# Reshaping a minibinder against a DUF3291 protein

Target, a DUF3291 domain-containing protein from Acidobacteriota: MDTPWIKFATPDTNREYFALLSFLPLKKYRAIPAFLKFSFQIQKQLGATPGIIGYSLRAKILSRNFWTLSAWTDEKQLMDFVARIPHGQAMKAMMPHMGQTKFTKWNVLGSNLPLRWDETMERSKKGEPS

Starting design, a minibinder of 73 residues: DDEEIIKEMSNEELITALKDLAEAMYIMMILYEENKDDGDGDDDIAKMIEAIMEQLMRLFELIMKVLRERLSS

Co-folded model of the target and the binder:
């Protein structure tokens, strides 16, 4: 299940943007409601967040695996967002309920936005930390 | 997905998953109730909660089907 790309801003075709893929495995099905509650809060936060370009969520319910995919004007804007409440509180609350998380980051030209899930997943396999 | 992955799981793993799924569906109903009355929230949040609840219920039913078939053979 993939959500549509939520567009927060129109990218310039020749500008580089900062992409983030977050892999967020949940240990138990019972953690899914809390994860979703935080995800909706974070999605609202993004609506007022400087530097956000777009966002999408992928869910694999059988395996309890979730991914978030976002594009930003630069890494600084992403880092400021991650540290901000409620996102920082959501991360602390969910960490005990998550398996091994992975974060894949890269630069992308505006002409290649919105990001595509199939292409993004292939990049994640190559960038996986050993 | 699906039935082939579940058929490779042990009975103990499947029973544990059933208990976990039942808890998840109960908490999902609470989350749904919290979001259906938010008039300035959007129907998309409630619809996503409903869609995920449907997937959890189908998964529960599929696990029950596999366990019943194992007991019948």

The site is largely nonpolar, with some basic residues. The binder's helix 2 lies along target Y29, R30, P33, L36 and K37. Helix 3 meets target M1, L36, F40, I61 and L62, and helix 1 also reaches L62.

All structures and binding changes here are computed predictions, unconfirmed by measurement. Each variant applies swaps to the parent, the best binder so far, and they carry forward only if it outperforms that parent.

## A51M and I52F

Problem: Briefly, what do A51M and I52F do to binding?

Solution: They greatly improve predicted binding. In helix 3, A51 only grazes target M1, whereas the longer methionine packs against it. F52 keeps isoleucine's contacts with target M1, L36 and I61 and adds A59, though binder Q55 and L56 lose target I61. The larger side chains probably fill this nonpolar patch better, but their contributions cannot be separated. This variant becomes the parent.

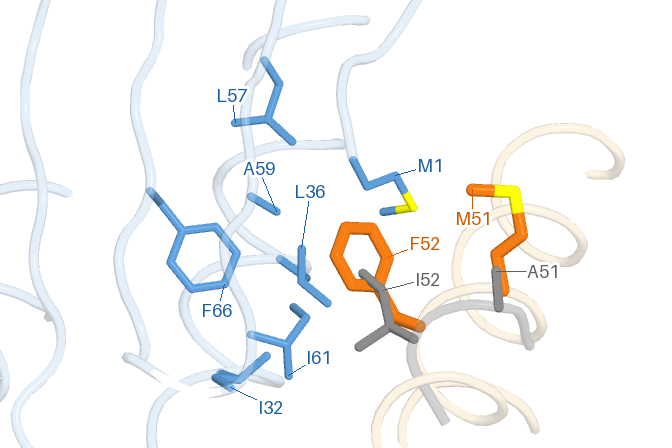
I52F and A51M, old side chains gray and new orange, with target residues including M1, L36, A59 and I61 in blue. Dashes in these pictures mark polar contacts in a single prediction; a bond that most other predictions lack is treated as absent in the text.

## L21V and M51V

Problem: Does the L21V, M51V variant bind less well than the parent?

Solution: Yes, it is predicted to bind far less well. Binder V21, in helix 2, still meets target Y29, and binder V51 still meets target M1. Some contacts form elsewhere, but binder I5 loses target L62, and binder D20 loses its hydrogen bond to the target's Y29 backbone. Valine's shorter reach and poorer fit to helices may both contribute.

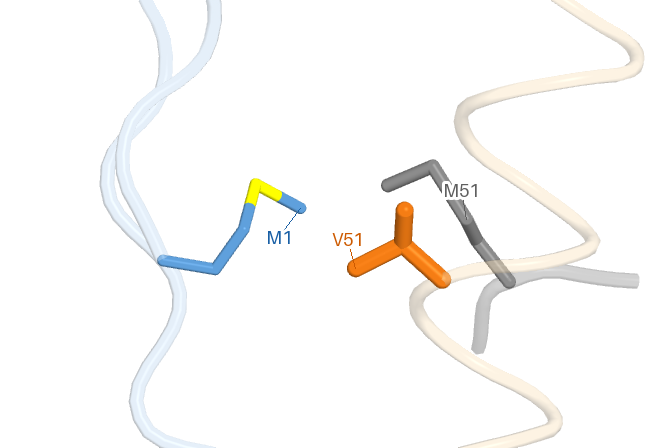
M51V beside target M1.

## A17V and E23T

Problem: How would A17V and E23T change the interaction?

Solution: They are expected to weaken it. In helix 2, V17 packs on target Y29, which alanine hardly reaches. T23 meets target P33 but gives up glutamate's salt bridge to target R30. The binder shifts, and its D20 also loses a bridge to R30. The lost charge pairing may outweigh the added packing.

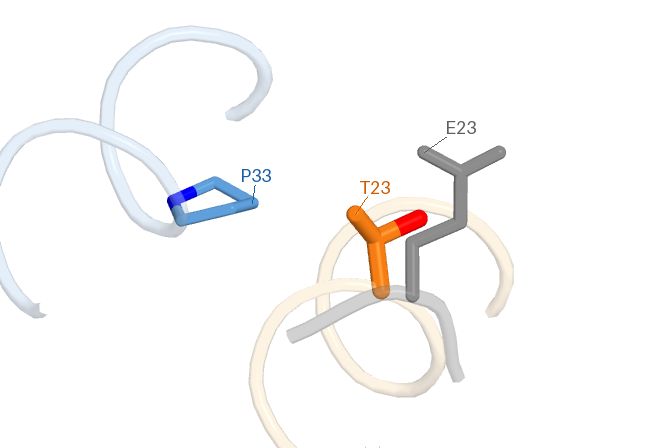
E23T near target P33, with the old binder laid onto the new pose.

## I5V and F52Q

Problem: I5V with F52Q: good idea or bad idea for binding?

Solution: Bad idea; predicted binding drops sharply. V5 keeps helix 1 against target L62. Binder Q52, however, retains only target L36, losing M1, A59 and I61. A polar amide is probably a poor substitute for an aromatic ring in these hydrophobic surroundings.

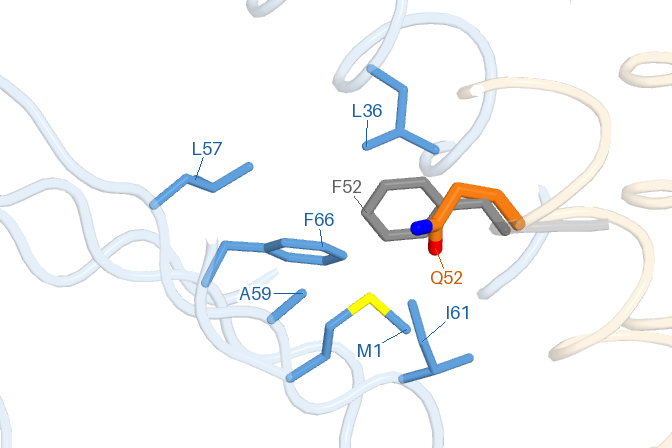
F52Q among target M1, L36, A59 and I61.

## A17V, I45L, K47R and M48I

Problem: Briefly, what do A17V, I45L, K47R and M48I do to binding?

Solution: They improve predicted binding. The pose shifts, and binder V17 settles against target Y29. In helix 3, positions 45 and 48 keep target F40, with L45 adding target Q43 and I48 adding target I6. Binder R47 brushes target P4 and I6, where lysine has no steady contact. Broader packing may explain the gain, though no swap is isolated and A17V also appears in a losing variant. This becomes the parent.

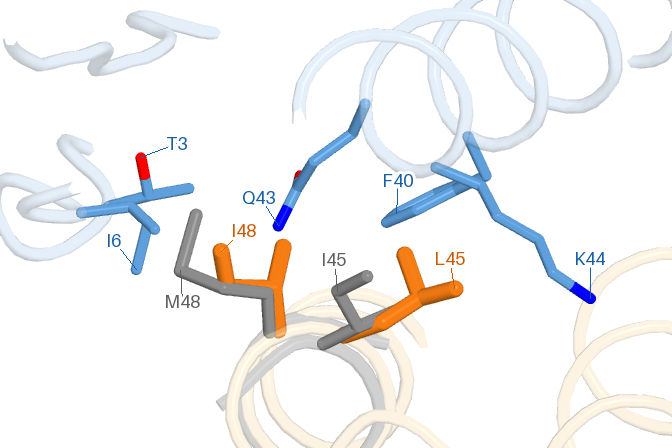
M48I and I45L near target T3, I6, F40 and Q43, with the old binder laid onto the new pose.

## D38F, D44E, F52L and L56T

Problem: Does the D38F, D44E, F52L, L56T variant bind less well than the parent?

Solution: Yes, modelled binding is much weaker. Binder F38 cannot keep aspartate's salt bridge to target K44. Binder L52 holds target M1 and F40 but loses L36, L57, A59 and I61. Binder E44 and T56 only skim target I6 and I61, respectively. Every swap thins a contact, so the cost may be shared.

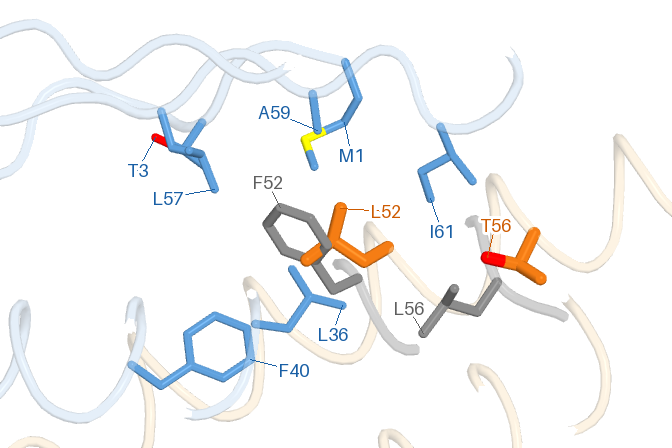
F52L and L56T with target M1, L36, F40 and I61.

## I27F, L31I, I49W and M51A

Problem: How would I27F, L31I, I49W and M51A change the interaction?

Solution: They are predicted to weaken it greatly. In helix 2, F27 loses target K37, and I31 trades target F40 for P33 and K37. In helix 3, W49 stays on target F40, while A51 loses target P4. The rings add bulk without finding new partners and alanine removes reach, any of which could hurt.

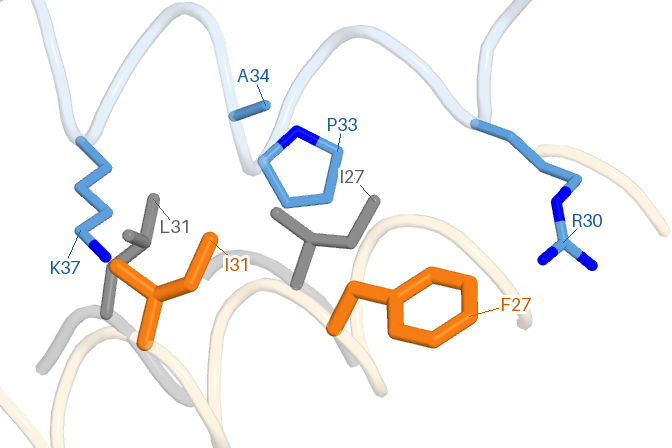
L31I and I27F near target P33 and K37, with the old binder laid onto the new pose.

## F52G and Q55A

Problem: F52G with Q55A: good idea or bad idea for binding?

Solution: Bad idea; computed affinity falls steeply. The broad packing of binder F52 dwindles to a faint touch on target I61, binder position 55 moves from target M1 to I61, and the binder sits differently. Glycine removes the side chain and tends to loosen helices, so an anchor has probably gone.

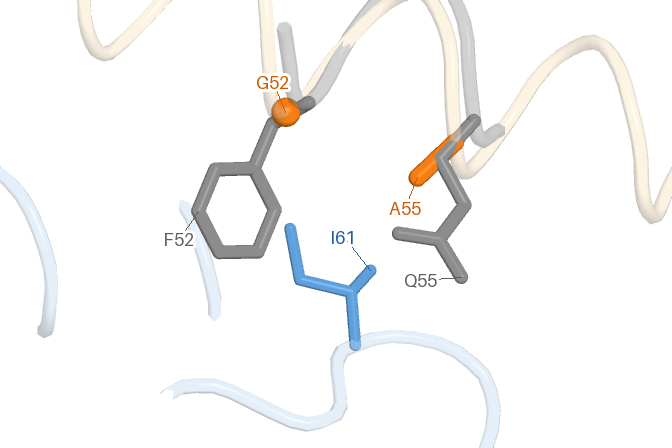
F52G and Q55A near target I61, with the old binder laid onto the new pose.

## I6W and I48H

Problem: Briefly, what do binder swaps I6W and I48H do to binding?

Solution: They severely impair predicted binding. In helix 1, W6 leaves target L62 and only brushes Y29. Binder H48 keeps target F40 but exchanges T3 and I6 for M1. The pose shifts, and binder I5 loses target L62 and S63. Tryptophan's bulk or histidine's polarity may disturb surfaces that suit isoleucine.

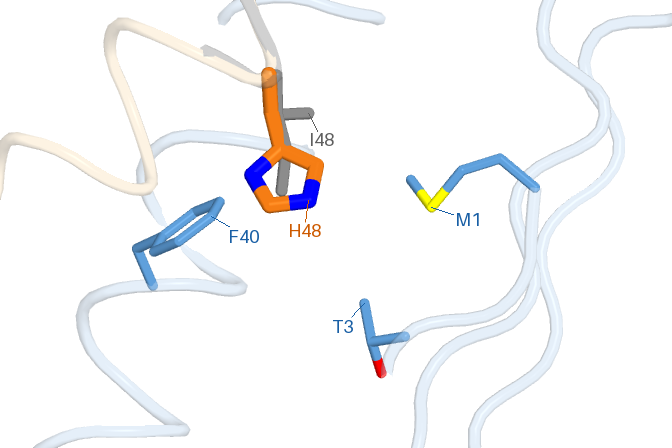
I48H near target M1, T3 and F40, with the old binder laid onto the new pose.

## T16E and D20I

Problem: Does the T16E, D20I variant bind less well than the parent?

Solution: No, it is predicted to bind better. In helix 2, T16 has no steady partner, while E16 forms a salt bridge with target R30. Binder I20 gives up aspartate's hydrogen bond to the R30 backbone but extends its packing from target Y29 and R30 to P33. A hydrocarbon side chain plausibly suits the tyrosine and proline rings. This variant becomes the parent.

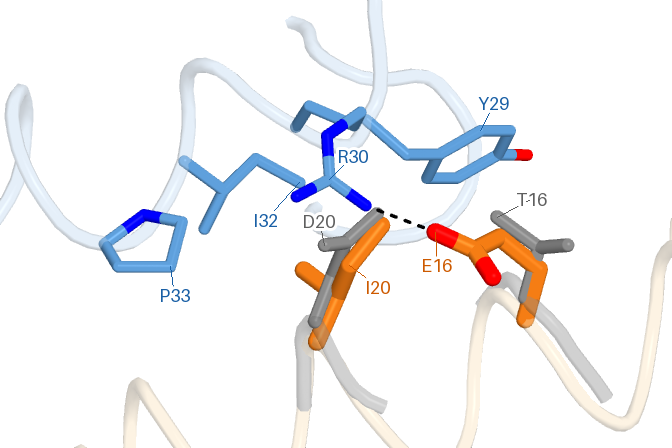
D20I and T16E with target Y29, R30, I32 and P33.

## I27V and I49L

Problem: How would I27V and I49L change the interaction?

Solution: The prediction is little change. Binder V27 loses target P33 but keeps K37, and binder L49 meets target F40 as isoleucine does. These conservative swaps seem tolerated, but the parent stays.

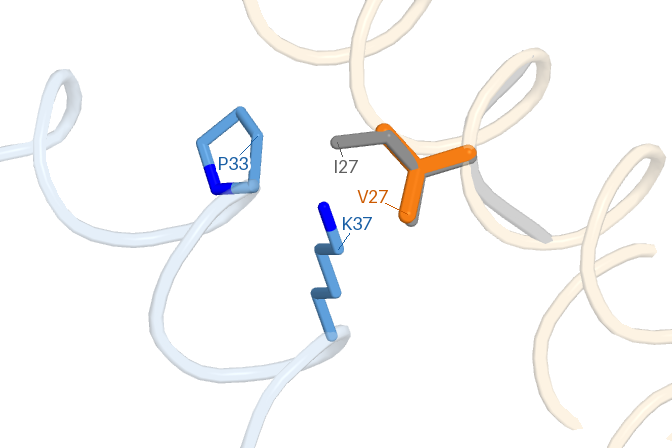
I27V beside target P33 and K37.

## I6A and L21F

Problem: Binder I6A with L21F: good idea or bad idea?

Solution: Neither, really; predicted binding holds steady. Binder A6 nearly lets go of target L62. Binder F21 packs against target Y29, I61 and L62, where leucine merely grazes I61. A loss and a gain may cancel, or both may be small.

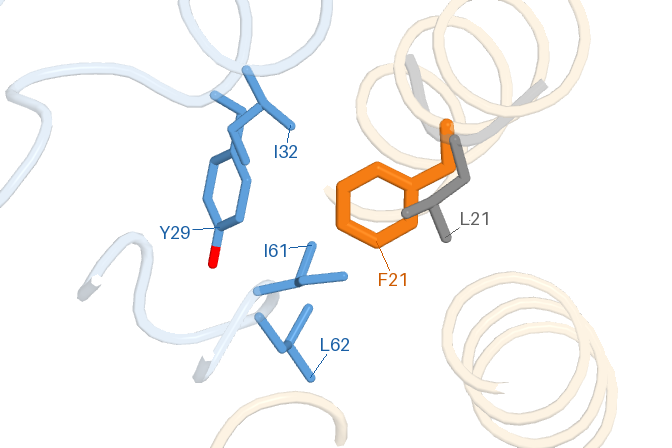
L21F among target Y29, I32, I61 and L62.

## D2K and R47A

Problem: Briefly, what do binder swaps D2K and R47A do to binding?

Solution: They impair modelled binding. In helix 1, K2 still touches target L62 despite the reversed charge. Binder A47 loses arginine's packing on target P4, and binder D44 comes off target I6. A looser hold on the target's N-terminal loop may be responsible, though the charge change could also matter.

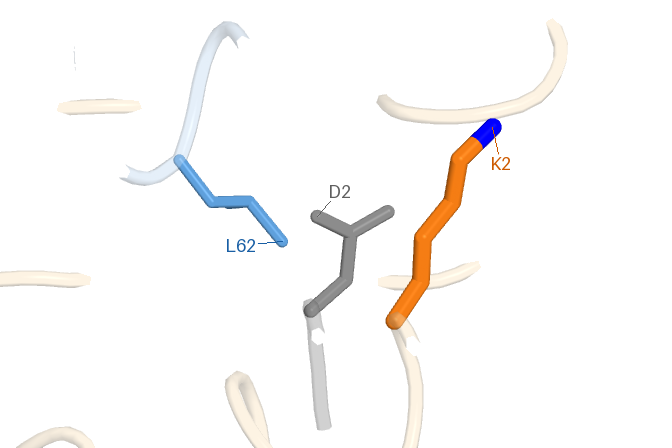
D2K beside target L62.

## V17L, A24G, L45I and I49F

Problem: Does the V17L, A24G, L45I, I49F variant bind less well than the parent?

Solution: Yes, predicted binding is weaker. Binder L17 keeps target Y29 and adds L62, and binder F49 stays on target F40, but binder I45 draws back from target F40, Q43 and K44. Binder G24, like alanine, scarcely meets the target and may destabilize helix 2. The contacts do not single out a cause.

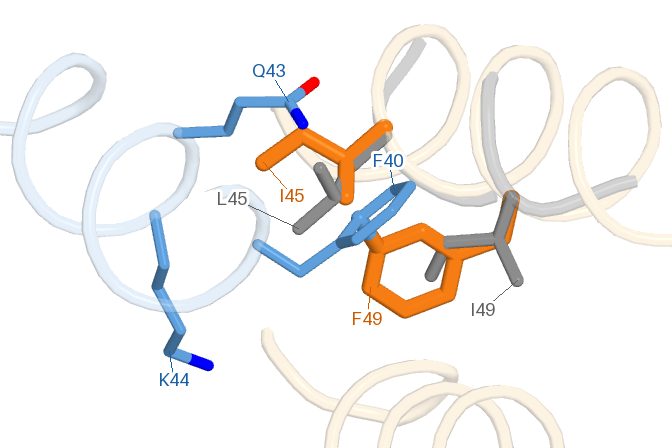
L45I and I49F with target F40, Q43 and K44.

## D2E and I49Q

Problem: How would binder swaps D2E and I49Q change the interaction?

Solution: They are expected to leave it about the same. Binder E2 retains both the negative charge and the contact with target L62. Binder Q49 still lies against target F40, suggesting that this position need not be strictly hydrophobic.

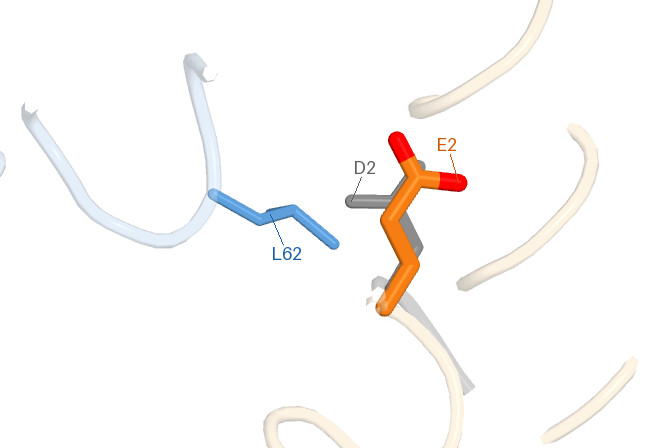
D2E beside target L62.

## E16M and E23K

Problem: E16M with E23K: good idea or bad idea for binding?

Solution: Neither; computed affinity hardly moves. Binder M16 exchanges the salt bridge to target R30 for packing on Y29, while binder K23 stays on target P33. The bridge thus seems replaceable, which hints, without proof, that D20I matters more in the earlier T16E, D20I gain.

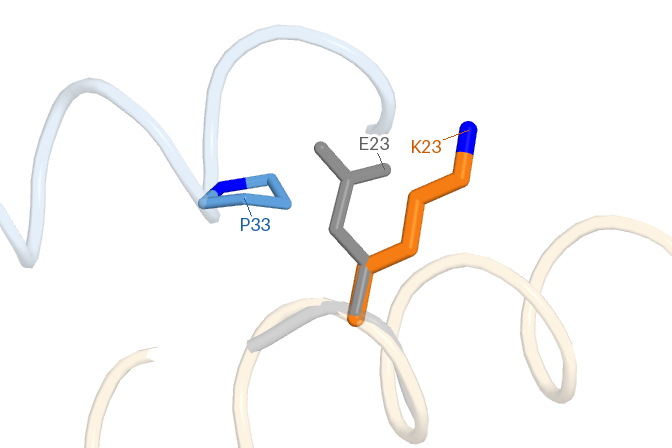
E23K beside target P33.

## I5R, I20W, A24V and D44I

Problem: Briefly, what do I5R, I20W, A24V and D44I do to binding?

Solution: They greatly impair predicted binding. In the parent, binder I5 packs on target L62 and S63, binder I20 on target Y29, R30 and P33, and binder D44 on target I6. Binder A24 sits near target P33 and L36. The variant cannot be placed reliably, so its contacts are unknown. Charge at position 5 or crowding at 20 and 24 are only possible explanations.

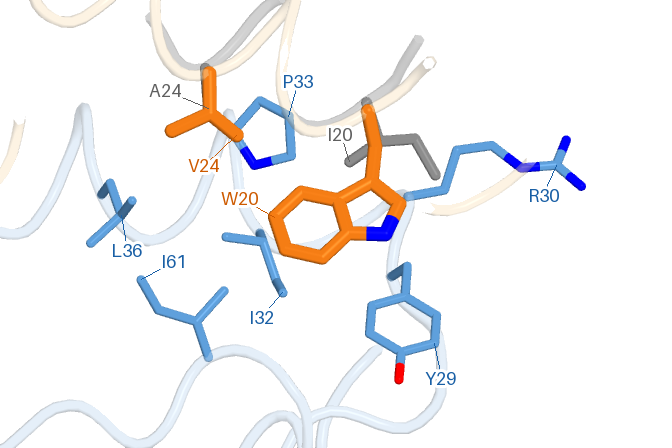
I20W and A24V with target Y29, R30, P33 and L36.

## L45I and L59N

Problem: Does the L45I, L59N variant bind less well than the parent?

Solution: No, it is predicted to bind about as well. Here binder I45 keeps target F40, Q43 and K44, so its earlier retreat probably depends on the accompanying swaps. In helix 3, the polar N59 loses target I61 but retains L62, at no apparent cost.

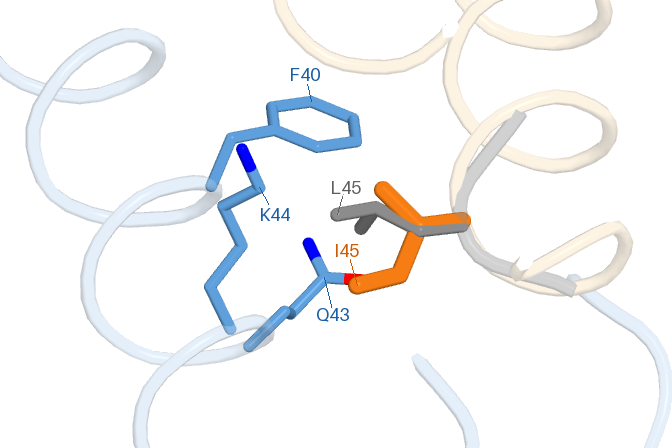
L45I with target F40, Q43 and K44.

## E23D, L31I, I48K and M51Q

Problem: How would E23D, L31I, I48K and M51Q change the interaction?

Solution: They are predicted to weaken it greatly. Binder D23 keeps target P33, while binder I31 moves from target F40 to K37. Binder K48 touches target P4 and I6 but loses T3, F40 and Y55. Binder Q51 loses target M1 and T3 and hardly reaches P4. Charge and polarity at 48 and 51 probably suit this nonpolar patch poorly, though neither swap is tested alone.

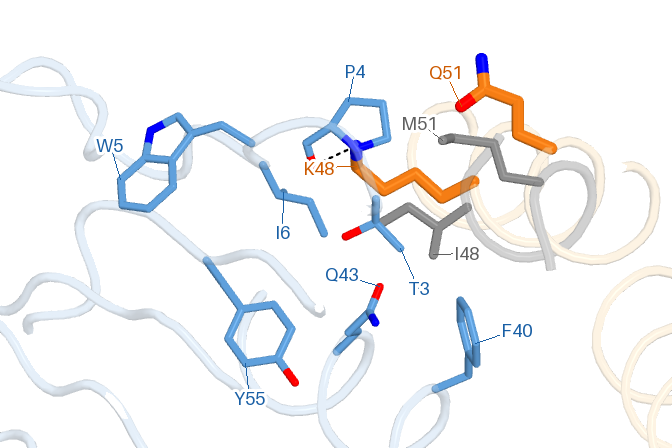
I48K and M51Q with target T3, P4, I6, F40 and Y55.

## The resulting design

The best design is the T16E, D20I variant, which also inherits A51M, I52F, A17V, I45L, K47R and M48I. It is predicted to bind far better than the start, and its interface is modelled with confidence.

Its sequence: DDEEIIKEMSNEELIEVLKILAEAMYIMMILYEENKDDGDGDDDLARIIEMFMEQLMRLFELIMKVLRERLSS

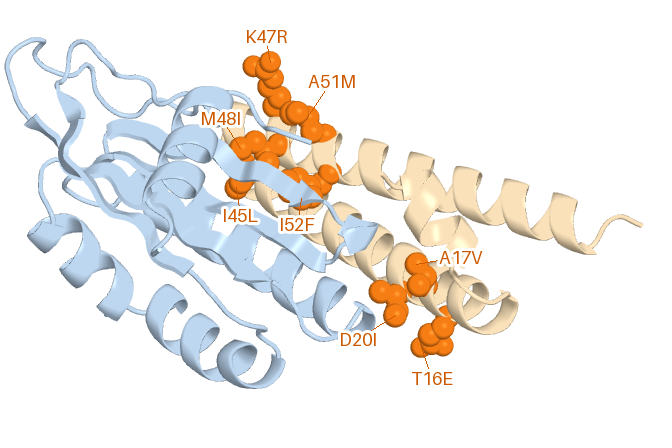
The final complex, target pale blue and binder pale orange, with side chains that differ from the start as orange spheres.

## What this target wants

The predictions favor broad hydrophobic packing from helix 3, although grouped swaps make each position's role an inference. Binder position 52 does best with phenylalanine, against target M1, L36, F40, L57 and A59. Methionine at binder position 51 covers target M1, T3 and P4, while isoleucine at binder position 48 spans target T3, I6, F40 and Y55.

On helix 2, they favor nonpolar V17 and I20 against target Y29, and L31 against target F40. Binder I5 on target L62, binder R47 on target P4 and the salt bridge from binder D38 to target K44 may add support. Binder position 45 accepts leucine or isoleucine, and positions 16, 49 and 59 tolerate some changes in polarity.

The predictions argue against smaller or polar side chains at binder positions 51 and 52, and polar or charged ones at 48. Large aromatics at binder positions 6, 20, 27 and 49 appear only in variants with weaker predicted binding, so added bulk seems most useful where it reaches new nonpolar surface.